A nanobody against an HPF/RaiA family protein

The target is an HPF/RaiA family ribosome-associated protein from a Planctomycetota bacterium.

Target sequence: MQENTMDIRIITRHLERTQELVDLATRRAGFAFARFDALVRGLEIRLDDTNGPRGGQGIACLARVHLANGGSMLVEASASSPEEGIARSISRLSGRVRRLATRRHEH

Starting nanobody, numbered sequentially along the chain: QVQLVESGGGLVQPGGRLRLSCAASGFTSSNVLMQWYRQSPGTERELVAAISLKYGDTDYGDSVKGRFTISRDNAKTTVYLEMNSLKPEDTATYYCSAFINFRNYWGRGTQVTVSS

Predicted structure:
């Protein structure tokens, strides 16, 4: 029997995984998903600094929310900072989860 | 053991104001999202407001934005909901919630009735 708990995972490549980034992601996930705790089961955020020493806009952010029904939703974003990538990705996922919640009530 | 106790509900005229309090105890983490929800009979529970205890940032439901203000007093581990310009459609049971380690904990609720 699978345990129904919500997990968050934050994974970084080619950039420092600071407590400030973890706290930011945790805080934003709370605002986005706490109200939907019956619909979501987990969130994974992957950040990669693809431009590194060369500079530029090269933070890639991949975020996936796992749903109670076994499905998932995935978004990708490019950003100039890890903070922006986290914020943008969670905002997009939140919108999708909100729309899912609304459609279930209409039917 | 997490405990949440709401107070401050009551009967008020349209256009009036109330202040709800939620006294929280039984946790040591400051990385907690405190929330107010409300529910009327026959409806689903609706998010009213939320505040991060650690960072103080807030969010509001669209129907209360501009009229309600959530605030915190971390010394007392208490959050408040200041409700202004109250309308009959604000009538509901108001629940305090703490979101800690991806779990919601709930208070028993306090009734707010807005009627002439």
């Amino acid at each position: 029997m699978q345990e129904n708990t919500m997990d968050i995972r934050i994974i970084t490549r080619h950039l420092e995984r600071t407590q400030e980034l973890v706290d930011l992601a945790t805080r934003r996930a709370g605002f986005a998903f706490a109200r939907f705790d019956a619909l979501v089961r987990g969130l994974e955020i992957r950040l990669d600094d693809t431009n590194g020493p060369r500079g530029g806009q090269g933070i890639a952010c991949l975020a996936r929310v796992h749903l109670a029904n076994g499905g998932s939703m995935l978004v990708e974003a490019s950003a100039s900072s890890p903070e922006e990538g986290i914020a943008r990705s969670i905002s997009r996922l939140s919108g999708r989860v909100r729309r899912l919640a609304t459609r279930r009530h209409e039917h | 053991q997490v405990q949440l106790v709401e107070s401050g509900g009551g009967l008020v005229q349209p256009g009036g104001r109330l202040r709800l309090s939620c006294a929280a105890s039984g946790f040591t983490s400051s990385n907690v999202l405190m929330q107010w929800y409300r529910q009327s009979p026959g409806t689903e529970r609706e998010l009213v407001a939320a505040i991060s205890l650690k960072y103080g940032d807030t969010d509001y439901g669209d129907s209360v934005k501009g009229r309600f203000t959530i605030s915190r007093d971390n010394a007392k581990t208490t959050v408040y909901l200041e409700m202004n310009s109250l309308k009959p459609e604000d009538t509901a049971t108001y629940y305090c919630s703490a979101f800690i380690n991806f779990r919601n904990y709930w208070g028993r609720g306090t009734q707010v009735t807005v009627s002439s």

All structures and effects on binding here are computed, not measured.

Trial 1. A50P changes a binder CDR2 residue that packs on the target's helical F31. The variant's predicted affinity rises above that of the starting design. P50 still packs on F31, while binder D59 loses its contact there. Proline may stiffen the backbone, but the contacts do not explain the gain. This variant becomes the baseline.

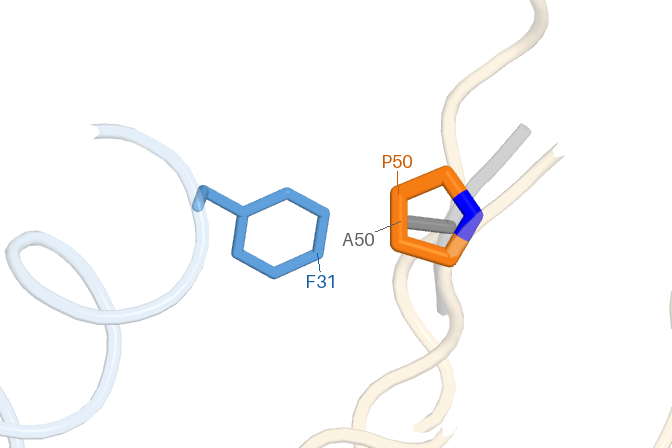
A50P beside target F31, with the old side chain gray, the new one orange and target residues blue. Each close-up shows one of several predicted models, with close polar atoms joined by dashes; the text goes by what most predictions agree on, which may be fewer bonds.

Trial 2. S29R, S52Y and F99Y change one position in each CDR. S29 has no steady contact, S52 grazes target R27 and F31, and F99 packs on target M6, G30 and A34. The binder with these mutations is predicted to outbind the baseline. R29 forms a salt bridge with D7 on a target strand. Along the target helix, Y52 packs on T26, R27 and F31, and Y99 on G30, F33 and A34. Binder N101 gains a backbone hydrogen bond to target D7, though binder N31 loses its hold on the helix. Charge pairing and broader aromatic packing plausibly help, but the credit cannot be divided. All three mutations carry forward.

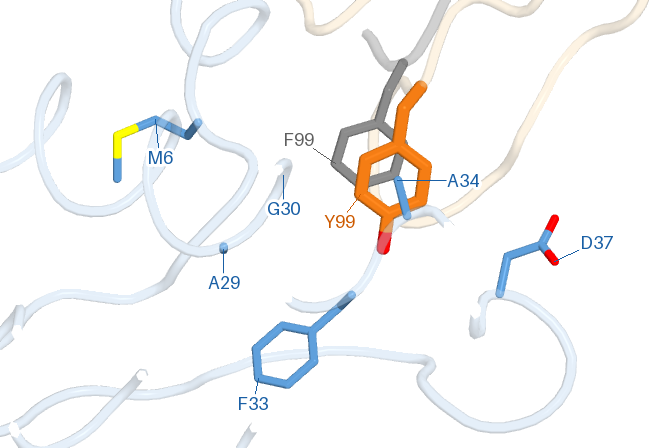
F99Y with target M6, G30, F33 and A34.

Trial 3. Q35E, Y55G and I100T come together. In CDR1, Q35 brushes target A34 and R35; in CDR2, Y55 hydrogen-bonds to and packs on target D23; in CDR3, I100 grazes target D7. The modelled consequence is that binding worsens sharply, with no reliable pose. Glycine removes the ring and hydroxyl that meet D23, and glutamate may bury a charge, so either could contribute. The baseline stands.

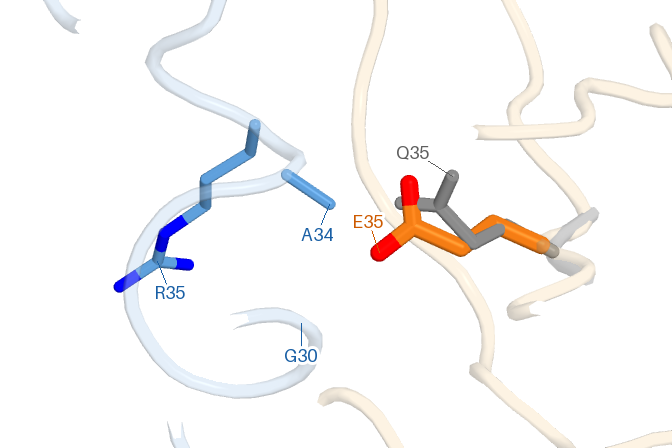
Q35E overlaid on the baseline pose, near target G30, A34 and R35.

Trial 4. D59W in CDR2 joins I100L and R103Y in CDR3. The old residues only skim target F31, D7 and D37, respectively. Think of this set as a large downgrade to predicted binding. No dependable complex emerges. Tryptophan may crowd F31, and losing arginine may weaken attraction to the acidic D37, but such light contacts explain little. The set is dropped.

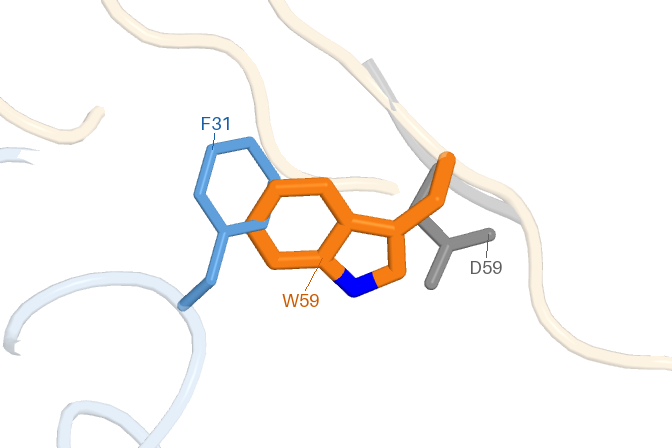
D59W overlaid on the baseline pose, beside target F31.

Trial 5. The mutations are D57E, Y99T and I100M. In CDR2, D57 forms a salt bridge with target R27 and packs on F31. Y99 covers target G30, F33 and A34, and I100 lies lightly against D7. Carrying these changes, the binder is expected to attach far less firmly. Its placement becomes uncertain. Threonine probably cannot cover the helix as a ring does, and glutamate keeps the charge but alters its reach. None is kept.

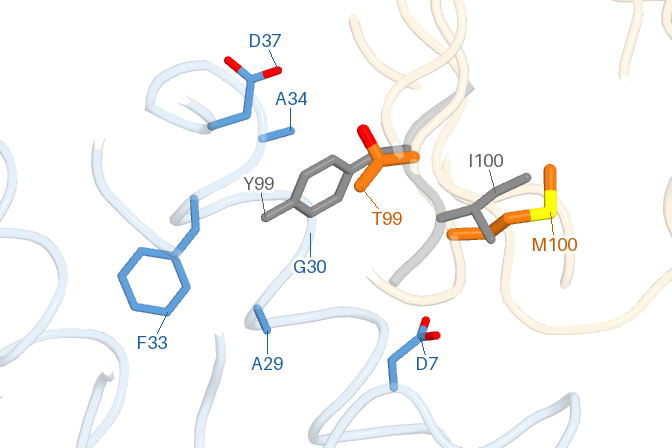
Y99T and I100M overlaid on the baseline pose, with target D7, G30, F33 and A34.

Trial 6. R29L and L33Y in CDR1 accompany P50L. R29 pairs with target D7, L33 packs on target G30 and F31, and P50 also meets F31. The variant's predicted affinity sinks far below the baseline's, and no pose is convincing. Leucine cannot make the salt bridge, and two larger side chains may overfill the space around F31. The baseline is unchanged.

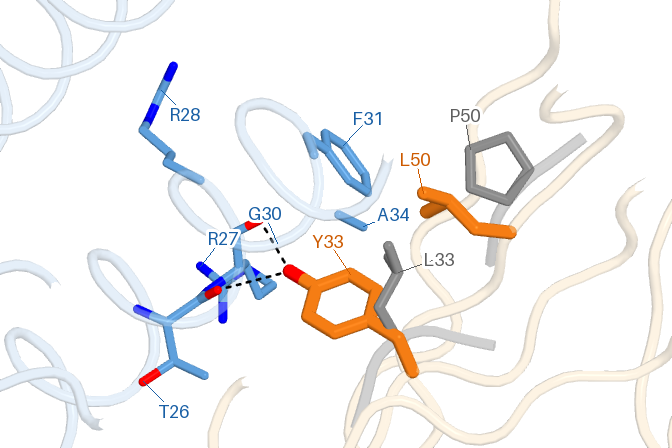
L33Y and P50L with target R27, G30, F31 and A34.

Trial 7. N104Y alone changes a CDR3 residue that hydrogen-bonds to the backbone of target A34 and both bonds to and packs on D37. The binder with N104Y is predicted to underperform the baseline by a wide margin. The model cannot place it with confidence. In this baseline, the small amide seems to provide a polar anchor that a bulky ring does not reproduce. N104 stays.

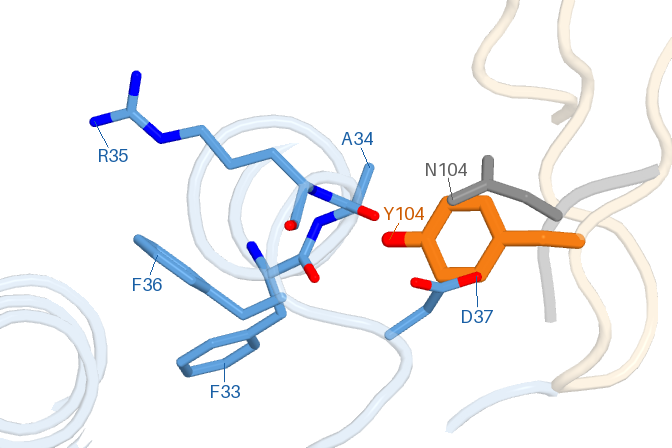
N104Y overlaid on the baseline pose, near target A34, R35 and D37.

Trial 8. Y52I, F102A and N104G each shrink a side chain. Y52 packs on target T26, R27 and F31, and N104 bonds to A34 and D37. F102, in CDR3, lies across target D7, I8 and the stretch from V40 to L43. The computed result is that binding worsens greatly. No trustworthy pose remains, plausibly because two rings and a polar anchor disappear at once. The baseline is retained.

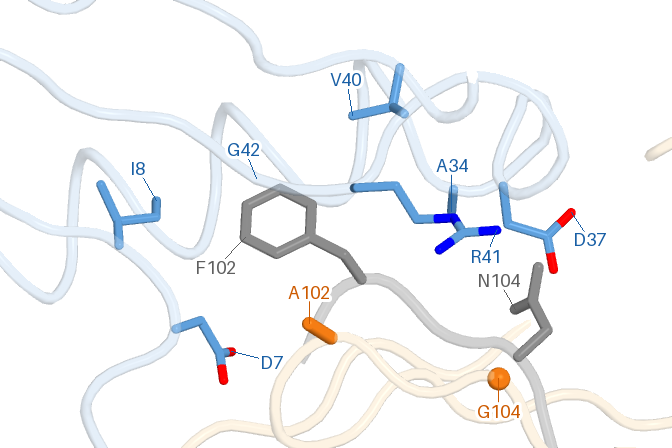
F102A and N104G overlaid on the baseline pose, with target D7, I8, A34, D37 and V40.

Trial 9. L33N, Y99L and F102V replace the binder's contacts with target G30 and F31, with G30, F33 and A34, and with the patch around I8, respectively. Think of the trio as a severe predicted downgrade to binding. The complex is unresolved. Asparagine brings polarity to a nonpolar surface, while leucine and valine offer less area than the rings they replace; any of these may matter. The trio is discarded.

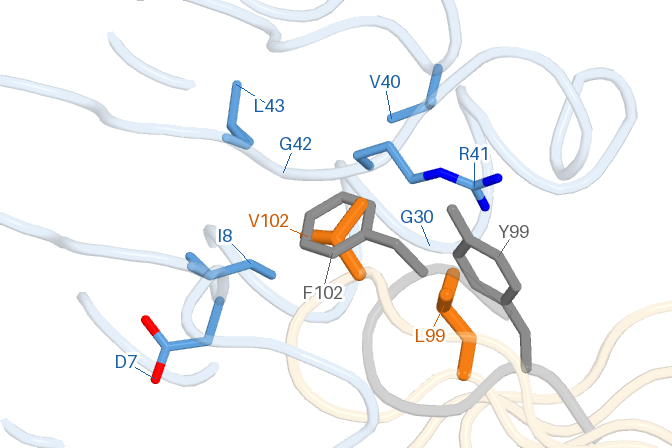
F102V and Y99L with target D7, I8, G30, V40 and L43.

Trial 10. Y52F, D57E and I100F alter residues that pack on the target helix, pair with target R27 and brush target D7, respectively. Carrying them, the binder is predicted to attach much less firmly, with no credible pose. The first two changes are conservative, but a missing hydroxyl, a longer acid or a ring that disturbs CDR3 could each be responsible. The baseline stays.

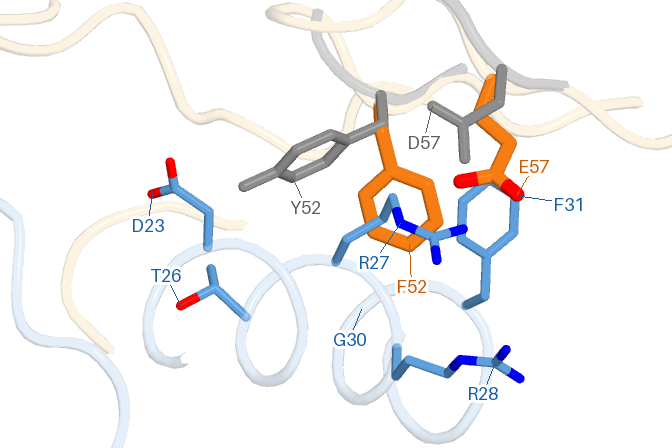
Y52F and D57E overlaid on the baseline pose, with target T26, R27 and F31.

Trial 11. Y99F, N101K and N104K all fall in CDR3. Y99 rests on target G30, F33 and A34, N101 makes a backbone hydrogen bond to D7, and N104 bonds to A34 and D37. The variant's computed affinity falls well below the baseline's. No pose is secure, although both lysines replace residues near target aspartates. F99 is tolerated in earlier designs, so suspicion leans toward the lysines, whose long chains may disrupt the local hydrogen bonding. None carries forward.

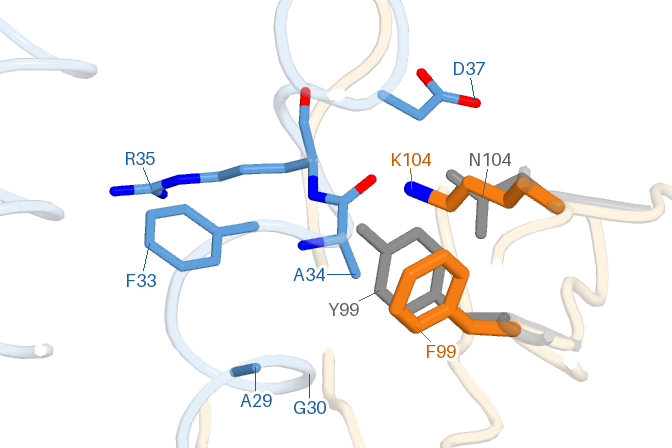
Y99F and N104K overlaid on the baseline pose, with target G30, F33, A34 and D37.

Trial 12. D57F, Y99Q and I100V change the partner of target R27, the ring over target G30 and A34, and a light contact with target D7. The binder with this set is expected to underperform the baseline badly. Its position is undetermined. Phenylalanine cannot form the salt bridge, and glutamine likely suits the nonpolar helix face poorly. The set is rejected.

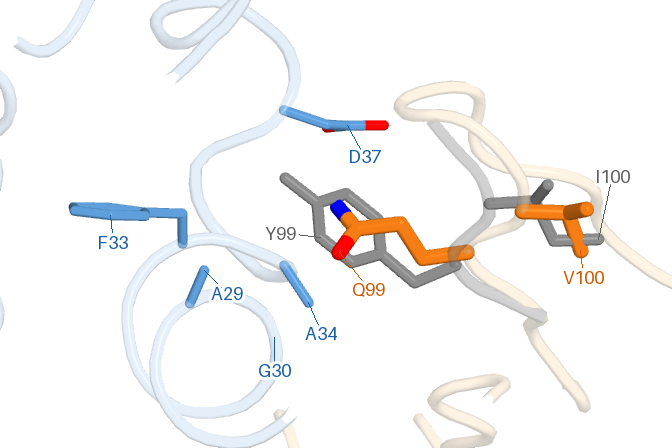
Y99Q and I100V overlaid on the baseline pose, with target G30, F33 and A34.

Trial 13. Q35Y alone enlarges the CDR1 residue that lightly touches target A34 and R35. The predicted effect is that binding worsens. Y35 packs on A34, but the binder adopts a different pose, suggesting that the ring does not fit the baseline's arrangement. Q35 stays.

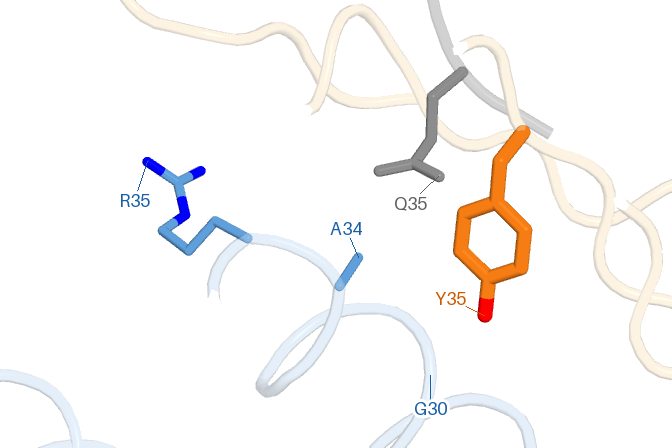
Q35Y with target G30, A34 and R35.

Trial 14. P50A restores alanine where proline packs on target F31. Think of it as a roughly neutral mutation for predicted binding. A50 keeps the F31 contact, and binder framework E44 gains a hydrogen bond to target H105. Proline's earlier advantage thus appears to depend on the surrounding sequence. The baseline keeps P50.

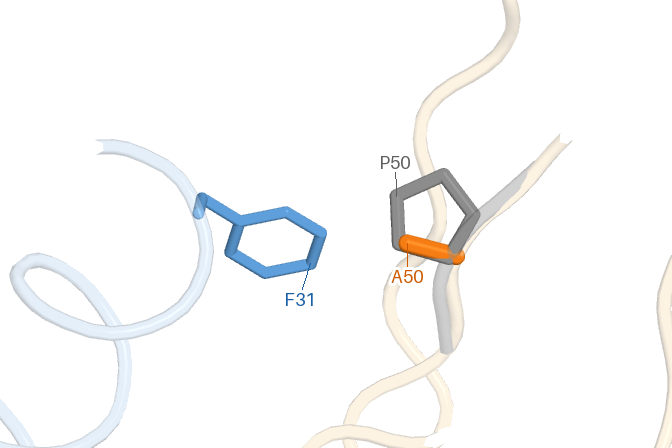
P50A beside target F31.

Trial 15. T28S, Q35Y and N104Y come together. T28, in CDR1, has no steady contact, Q35 grazes target A34 and R35, and N104 bonds to target A34 and D37. Carrying all three, the binder is predicted to attach more firmly. The pose shifts. Y35 hydrogen-bonds to the backbone of target G30 and packs on G30 and A34. Y104 pairs backbone to backbone with N4 in the target's N-terminal loop and packs on N4, T5 and D37. Binder Y37 gains a hydrogen bond to the backbone of target A34, and binder N31 one to target D23, while the R29 salt bridge is lost. Each tyrosine is unfavorable alone, so the two may need each other to settle into this pose. S28 makes no steady contact, but an indirect role cannot be excluded. This is the new baseline.

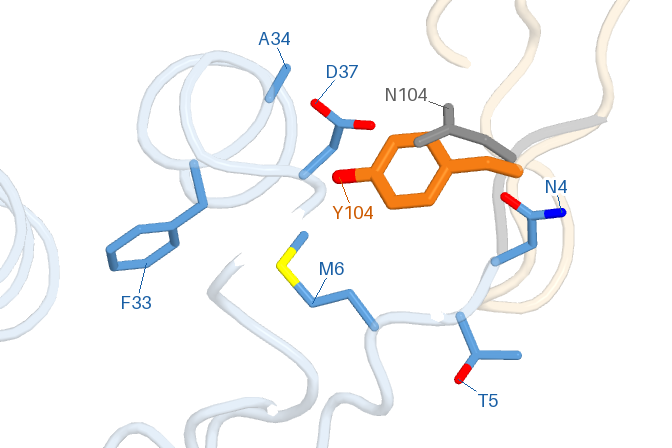
N104Y with target N4, T5, A34 and D37, the previous binder overlaid on the new pose.

Trial 16. The mutations are L33Y, D57E and Y99N. L33 packs on target R27, G30 and F31, and D57 pairs with R27. Y99 now hydrogen-bonds to the backbone of target M6 and packs on M6, I8 and T26. The variant's predicted affinity drops far below the baseline's. In a different pose, Y33 bonds to target D48, E57 pairs with target R13 and N99 bonds to target S78. These contacts lie elsewhere on the target and apparently do not make up for lost packing at the original site. The baseline stands.

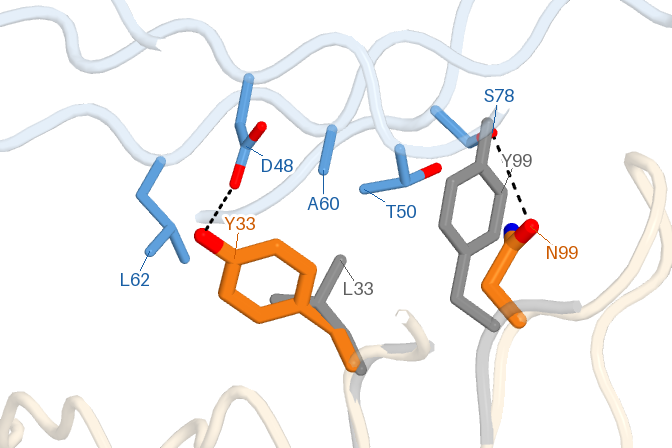
L33Y and Y99N with target D48, T50, A60 and S78, the previous binder overlaid on the new pose.

The best design is that of trial 15, carrying T28S, S29R, Q35Y, A50P, S52Y, F99Y and N104Y. It has a confidently modelled interface and is predicted to bind far better than the start.

Final sequence: QVQLVESGGGLVQPGGRLRLSCAASGFSRSNVLMYWYRQSPGTERELVAPIYLKYGDTDYGDSVKGRFTISRDNAKTTVYLEMNSLKPEDTATYYCSAYINFRYYWGRGTQVTVSS

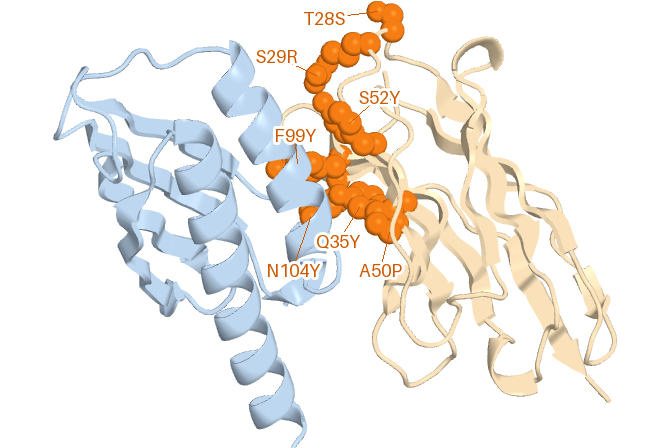
The final complex, with the target pale blue, the binder pale orange and side chains that differ from the start as orange spheres.

The predictions favor a binder that covers the target helix at R27, G30, F31 and A34. That surface suits leucine at binder position 33, a compact proline or alanine at 50, and aromatic rings at 35 and 52, with the tyrosines at 35 and 37 also bonding to the target backbone. Complementary charges flank it: binder D57 meets target R27, and framework R45 meets target D37. In CDR3, the predictions favor rings at 99, 102 and 104, which pack along target N4 to I8 and are supported by hydrogen bonds to its backbone.

The predictions disfavor shrinking the rings at 99 and 102, crowding target F31, and replacing binder L33, D57 or I100, although these changes appear only in combinations and none is individually to blame. The clearest thing to avoid is adding Y35 or Y104 alone: they are favored only together, alongside S28, in the shifted pose.